Student: The target is small ribosomal subunit protein bS6 from Bradymonadales, with this sequence: MPVERQAEYETIYILRPDSADDERSAARDRLEGVVEGRNGHVLKFDEWGQRDLAYEIRDSTTGTRYDRGVYHYYRYIGPNDTVAEVERNLKLLDVVLKFMTIKVDDDLIPEERLARPEEEEPEILPYKGEEE

The starting design, a 70-residue minibinder, reads: MPRDIYEAIELLEDPDADIEHIARVVKALHEKYEGDEEVAEVQANLNIIAESPTKIRVRLARRLGDELRQ

Predicted starting complex, target first:
């Protein structure tokens, strides 16, 4: 049976700072379901906490302007249509202010990619905890 | 794609760049190109990347720059 090739992506999504913990968990669970439902695999998920933005983001639903957001980092592999479905689901979630996705690699054999050790990232400190 | 957008990406690739300076540059570009549909998505991406942890910021900025070039 031929091995379906996949691509690797990084997605950052930012939630409203007034989002509740269960809304954040639901968004994470929804995206995991999308990736796994397409025979993809989540490689890494990090919560970076609340961070300031260089400029305000306007919530298109309410018109409210936010100068900060709750950052989430998501790294995953999946077949070609996986990123479109991830981004479609992010657009449907009211708590999501913005997101971006960057393609990391393509033409991957999933078992070979999963066998690689992951690079360790430094622990991320909250933005405001260290300054006046 | 305007040259100063590429210059901002190069700034974000610099692991030693000052975070407050990055924020000022990204904000200034937002004000300069407000309403310009051609650069709107890249500006949104710069806003997100600018506040990412340093190692991630450098990597994402490099990849964004690579995607914008042919």
């Amino acid at each position: 049976m031929p091995v379906e090739r996949q691509a690797e992506y990084e997605t950052i999504y930012i939630l409203r700072p007034d989002s509740a913990d269960d809304e954040r968990s639901a968004a994470r669970d929804r995206l995991e379901g999308v990736v796994e439902g397409r025979n993809g695999h989540v490689l890494k998920f990090d919560e970076w906490g609340q961070r300031d933005l260089a400029y305000e983001i306007r919530d298109s639903t309410t018109g409210t302007r936010y100068d900060r957001g709750v950052y989430h980092y998501y790294r995953y592999i999946g077949p070609n249509d996986t990123v479109a479905e991830v981004e479609r689901n992010l657009k449907l979630l009211d708590v999501v202010l913005k997101f971006m996705t960057i393609k990391v690699d393509d033409d991957l054999i999933p078992e070979e990619r999963l066998a690689r050790p992951e690079e360790e990232e430094p622990e991320i400190l909250p933005y405001k905890g260290e300054e006046e | 794609m305007p040259r100063d957008i590429y210059e901002a990406i190069e700034l974000l690739e610099d692991p030693d760049a000052d975070i407050e300076h990055i924020a000022r540059v990204v904000k200034a570009l937002h004000e300069k190109y407000e309403g310009d549909e051609e650069v709107a998505e890249v500006q949104a991406n710069l806003n997100i990347i600018a506040e990412s942890p340093t190692k991630i910021r450098v990597r994402l900025a490099r990849r964004l720059g690579d995607e914008l070039r042919q």

Where do they meet?

Tutor: All structures and binding effects here are model predictions, so experiments might show something different. The binder's third and fourth helices lie across the target's strands, which present hydrophobic Ile12, Ile14, Trp48, Phe99, Met100 and Ile102 beside charged Glu10 and Arg75. Its second and third helices meet a target loop carrying Ala54 and Tyr55. The starting design is our reference until a variant outranks it.

Student: Is the binder's Leu60→Pro variant predicted to strengthen or weaken binding?

Tutor: Predicted to weaken it greatly. Leu60, in helix 4, rests against the target's Glu10, Ile12 and Ile102, whereas proline only grazes target Met100 and Ile102. Proline has little reach and no backbone NH, so it probably both empties the space and disturbs the helix.

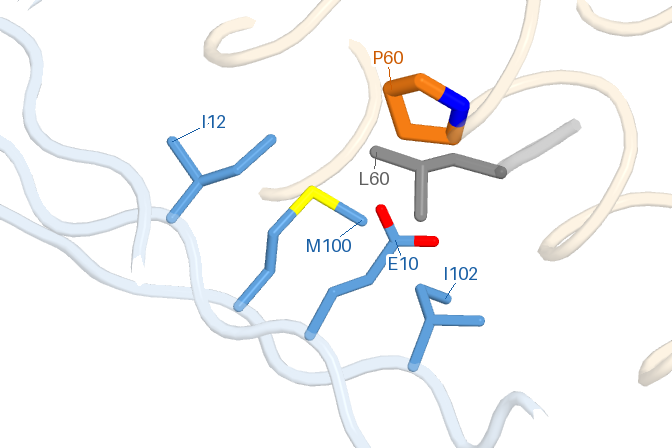
Leu60→Pro, with the old side chain in gray, the new one in orange and target Glu10, Ile12, Met100 and Ile102 in blue. Throughout, dashed lines are the polar contacts of just the one model drawn; the text follows the consensus of the predictions, so the two can differ.

Student: Does Asn47→Ile with Arg59→Asp weaken or strengthen binding?

Tutor: It weakens predicted binding, and the binder sits differently. Asn47, in helix 3, hydrogen-bonds to the backbone of target Ala54 and Tyr55, which isoleucine's side chain cannot do. Aspartate gives up Arg59's salt bridge to target Glu10 and hydrogen bond to target Tyr73. Either replacement could be responsible.

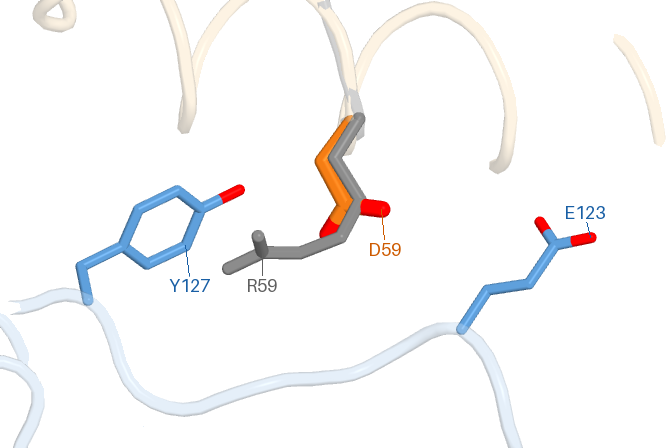
Arg59→Asp near target Glu123 and Tyr127, with the old binder laid onto the new pose.

Student: Tell me whether Asn47→Val gains or loses affinity.

Tutor: It is expected to lose a great deal. Valine still touches target Tyr55, but the side-chain hydrogen bonds vanish, as do the backbone bonds from binder Gln43 and Ala44 to that tyrosine. Asparagine seems to position this stretch against the loop.

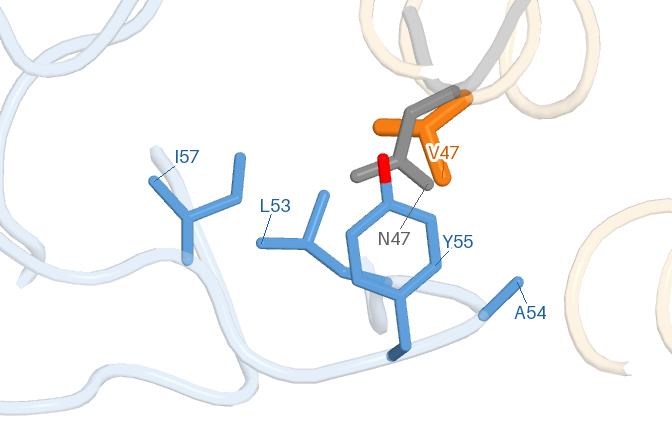
Asn47→Val beside target Leu53, Ala54, Tyr55 and Ile57.

Student: Would Lys55→Glu loosen or tighten the binder's grip?

Tutor: It tightens the modelled grip, and this variant becomes the reference. Both side chains lie against target Pro122 from helix 4, while binder Glu51 gains a hydrogen bond to target Tyr127. No new salt bridge appears, so the benefit of reversing the charge may be indirect.

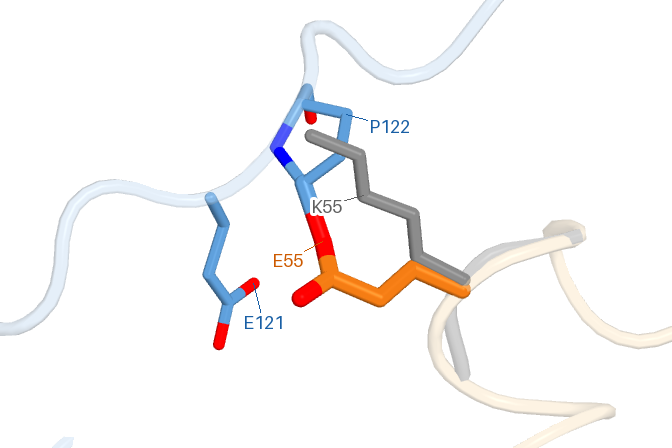
Lys55→Glu beside target Glu121 and Pro122.

Student: Is Val26→Ile predicted to strengthen or weaken binding?

Tutor: Predicted to weaken it. Either residue, in helix 2, meets target Ala54 and Tyr55, but the bond from binder Glu51 to target Tyr127 is lost. Perhaps the extra carbon nudges the binder out of position.

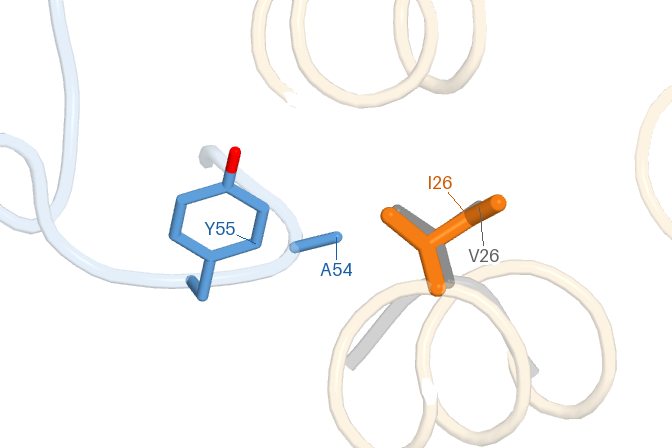
Val26→Ile next to target Ala54 and Tyr55.

Student: Does Val39→Ala with Gly65→Ala weaken or strengthen binding?

Tutor: It weakens computed binding. These positions, in helices 3 and 4, have no lasting contact with the target before or after, so the contacts leave this unexplained.

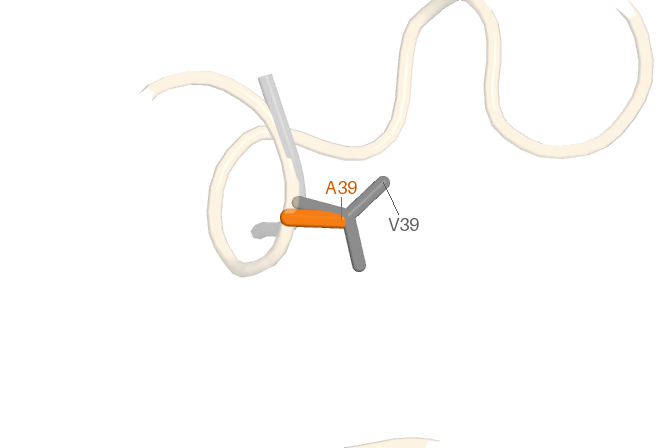
Val39→Ala, with no target residue close enough to be drawn.

Student: Tell me whether His30→Phe with Glu55→Leu gains or loses affinity.

Tutor: It loses predicted affinity. The new residues keep their respective target partners, Tyr55 and Pro122. However, target Tyr55 loses its contact with binder Val26 and its backbone bonds with Gln43 and Ala44, while picking up binder Lys27. That rearrangement may be the cost, though neither replacement can be singled out.

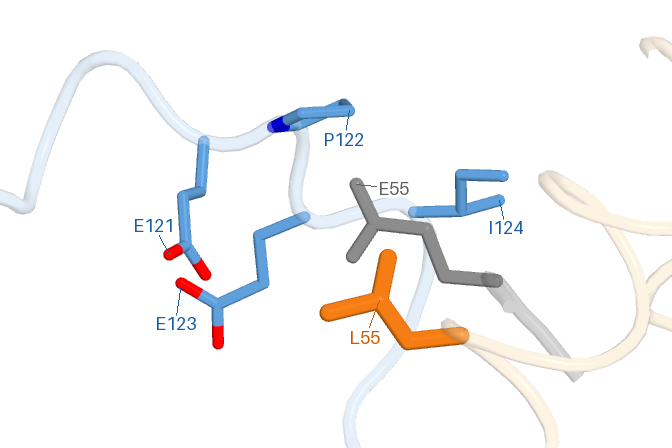
Glu55→Leu alongside target Glu121, Pro122, Glu123 and Ile124.

Student: Would Asn47→Glu weaken or strengthen the hold on the target?

Tutor: It weakens the predicted hold sharply. Glutamate touches target Ala54 and forms a salt bridge with target Lys98, but the hydrogen bonds to the loop backbone disappear. Unlike an amide, a carboxylate cannot donate a hydrogen bond, and the new charge pair apparently does not compensate.

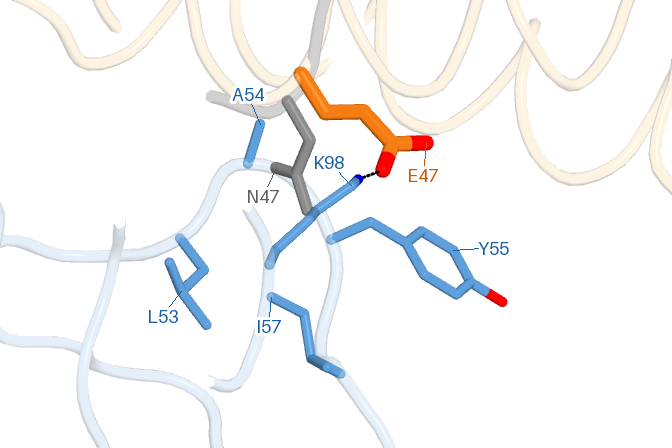
Asn47→Glu among target Leu53, Ala54, Tyr55, Ile57 and Lys98.

Student: Is Ile56→Met predicted to strengthen or weaken binding?

Tutor: Neither; predicted binding stays about the same. In the reference, this helix 4 isoleucine leans on target Trp48. Methionine also reaches target Tyr73 and Pro122, but ordering its flexible chain may offset the gain. The reference stands.

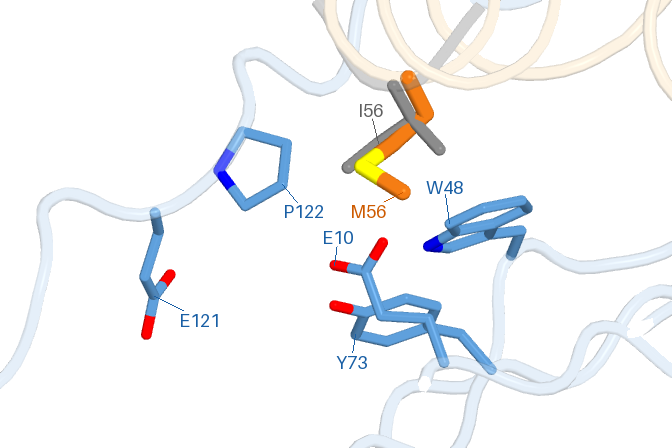
Ile56→Met with target residues including Trp48, Tyr73 and Pro122.

Student: Does Ile49→Tyr weaken or strengthen binding?

Tutor: It weakens modelled binding severely. Both residues contact target Met100 from helix 3, but neighbouring binder Ile48 loses touch with target Lys98. The ring may be too bulky to let the helix settle against the strands.

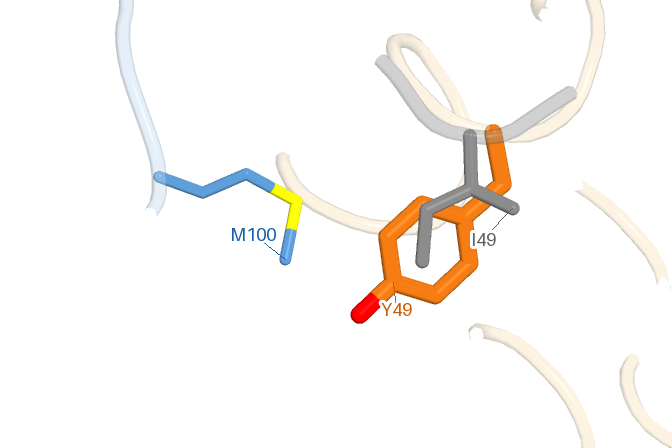
Ile49→Tyr beside target Met100.

Student: Tell me whether Ile49→Lys gains or loses affinity.

Tutor: It is predicted to lose heavily. Isoleucine sits against target Met100, but with lysine the binder cannot be placed reliably, so there are no new contacts to read. With the tyrosine result, this suggests the spot needs a hydrophobic side chain of modest size.

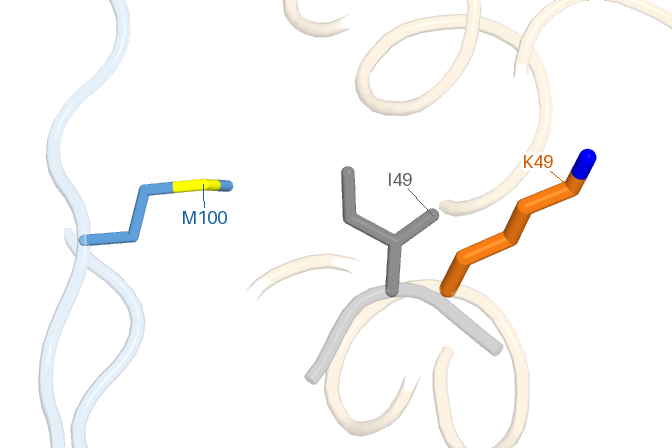
Ile49→Lys with target Met100.

Student: Would Glu51→Gly loosen or tighten the grip?

Tutor: It tightens the computed grip and joins Glu55 in the reference. At the end of helix 3, glycine keeps the backbone hydrogen bond to target Arg51, while giving up contact with target Asp52 and the bond to target Tyr127. Removing a negative charge beside that aspartate may outweigh these losses, or glycine may ease the turn out of the helix.

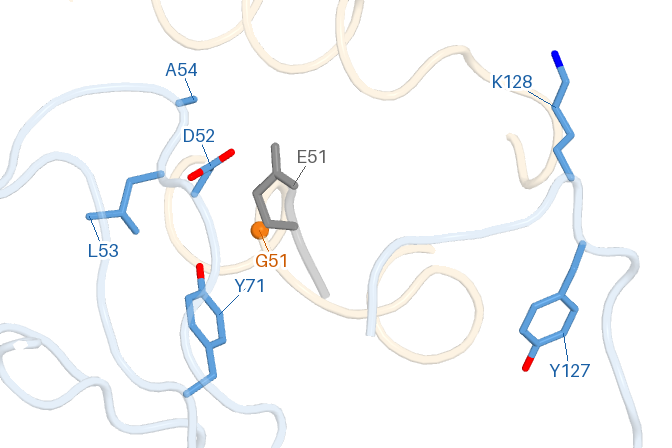
Glu51→Gly near target residues including Asp52, Tyr71 and Tyr127.

Student: Is Gln43→Val with Ile56→Asp predicted to strengthen or weaken binding?

Tutor: Predicted to strengthen it, and both enter the reference. In helix 3, Val43 nestles against target Tyr55, where glutamine makes a backbone hydrogen bond, and Asp56 retains the contact with target Trp48. Binder Asn47 now reaches target Leu53, binder Ser52 regains target Trp48, and binder Arg63 adds a salt bridge to target Glu121. Valine plausibly suits the aromatic ring, but the credit belongs to the pair.

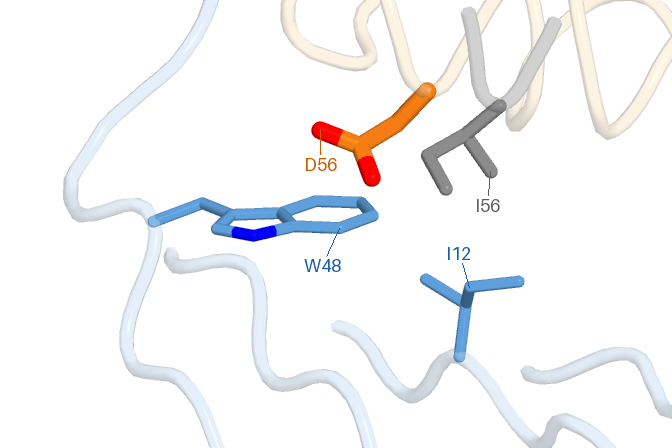
Ile56→Asp near target Ile12 and Trp48.

Student: Does His30→Gly weaken or strengthen binding?

Tutor: Neither; predicted binding is steady, and the reference keeps histidine. His30, in helix 2, lies against target Tyr55, which glycine hardly reaches. That contact seems dispensable, perhaps because other binder residues still surround the ring.

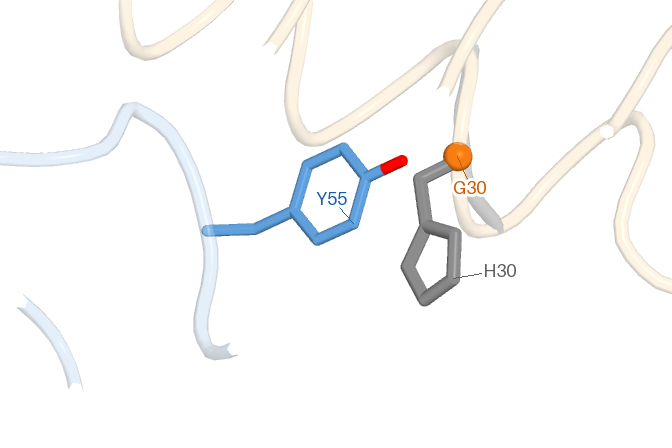
His30→Gly next to target Tyr55.

Student: Tell me whether Arg62→Phe gains or loses affinity.

Tutor: Neither; expected affinity is about unchanged, so arginine stays. From helix 4 it only brushes target Leu125 and Glu131, while phenylalanine settles against target Ile124. A hydrophobic contact with this tail of the target apparently adds little.

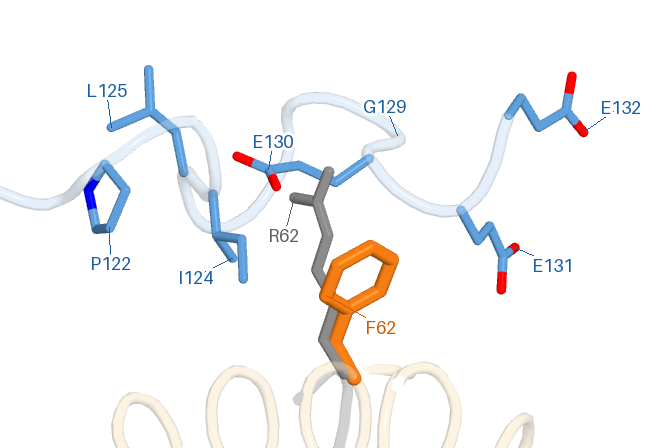
Arg62→Phe near target residues including Ile124, Leu125 and Glu131.

Student: Would Ser52→Ala with Arg59→Ala weaken or strengthen the grip?

Tutor: Neither; the modelled grip is essentially the same, and the reference stands. Ala52, in the binder's loop, touches target Trp48 as serine does. Ala59 loses the links to target Glu10 and Tyr73, while binder Leu60 and Arg63 close in on that glutamate. Arg59 also sits near the target's positive Arg75, so relieved repulsion may balance the lost bonds.

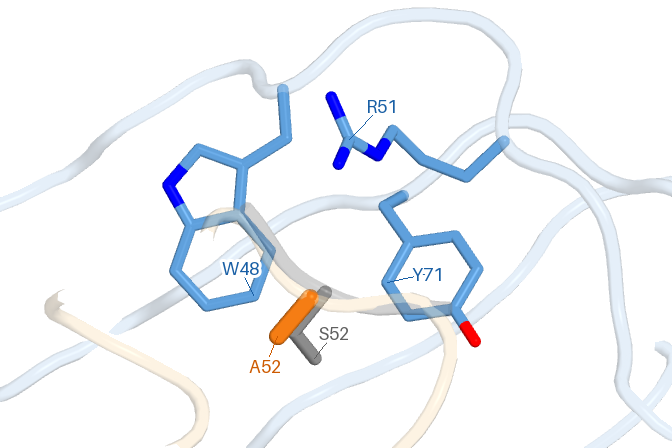
Ser52→Ala beside target Trp48, Arg51 and Tyr71.

Student: Is Glu13→Met predicted to strengthen or weaken binding?

Tutor: Neither; predicted binding hardly moves, and the replacement is not kept. Glutamate, in helix 1, skims target Tyr127, and methionine makes fuller contact. The spot may be too peripheral to matter.

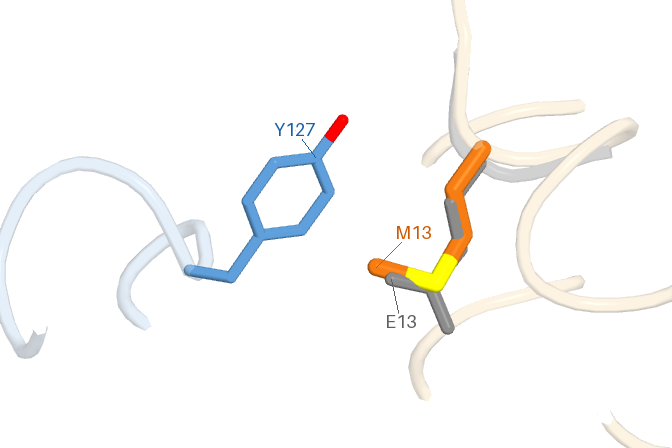
Glu13→Met beside target Tyr127.

Student: Does Asn45→Phe weaken or strengthen binding?

Tutor: Neither; computed binding holds level, and asparagine stays. Both residues meet target Met100 from helix 3. Unlike binder position 49, this one accepts a ring, possibly because it has more room.

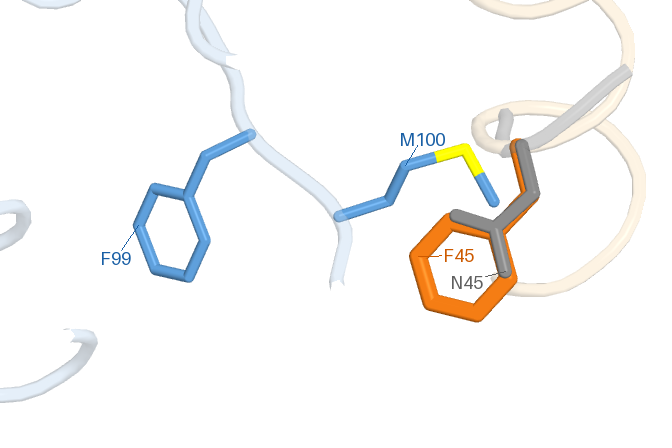
Asn45→Phe next to target Phe99 and Met100.

Student: Tell me whether Asp14→Asn with Asn47→Gln gains or loses affinity.

Tutor: Neither; predicted affinity is much the same, leaving the reference in place. Binder position 14 lies in a loop with no lasting target contact. Gln47 loses the bond to target Ala54 but keeps the one to Tyr55's backbone and adds others, including to target Lys98, while binder Val43 loses touch with that tyrosine. Retaining an amide probably lets glutamine stand in for asparagine.

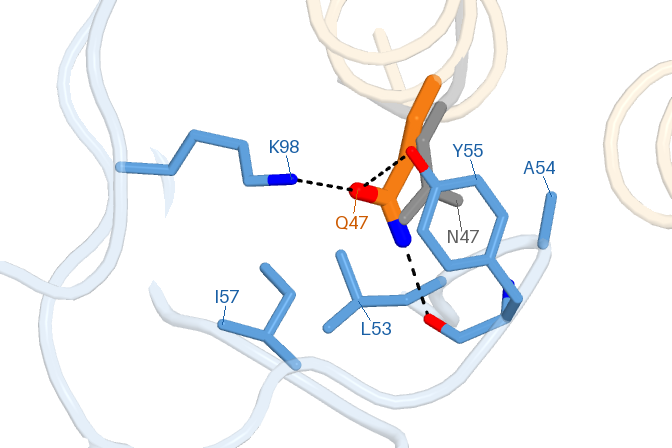
Asn47→Gln among target Leu53, Ala54, Tyr55, Ile57 and Lys98.

Student: Which design ranks highest overall?

Tutor: The one carrying Gln43→Val, Glu51→Gly, Lys55→Glu and Ile56→Asp. It is predicted to bind far better than the start, with a confidently modelled interface. Its sequence is: MPRDIYEAIELLEDPDADIEHIARVVKALHEKYEGDEEVAEVVANLNIIAGSPTEDRVRLARRLGDELRQ

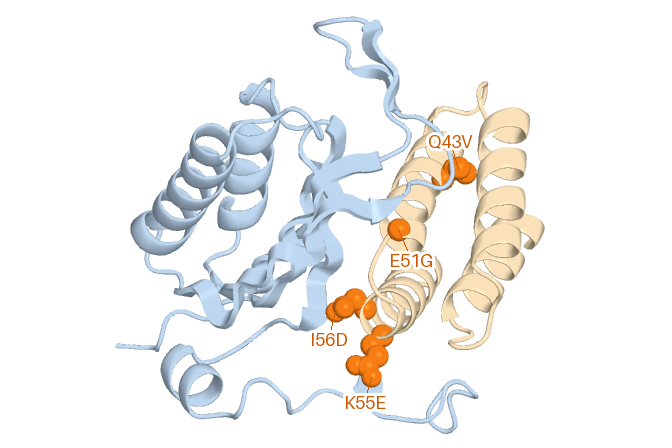
The whole final complex, with the target in pale blue, the binder in pale orange and the side chains that differ from the start as orange spheres.

Student: What does this target want from a binder?

Tutor: The predictions favor aliphatic side chains over the target's strands: binder Ile49 against target Met100, and binder Leu60 against target Ile12 and Ile102. Binder Ile48 covers the same hydrophobic patch, Pro53 meets target Trp48, and Arg63 pairs with target Glu10 and Glu121, though no variant tests those three positions.

At the target's Ala54 and Tyr55, they favor an amide at binder position 47 to bond with the backbone, and valine over isoleucine at 26. They also favor glycine at binder position 51, glutamate over lysine at 55, and Val43 together with Asp56.

They disfavor proline at binder position 60, a large ring or a positive charge at 49, and losing the amide at 47. Even replacements away from the interface can cost predicted affinity, while extra hydrophobic contact with the target's tail brings no clear gain.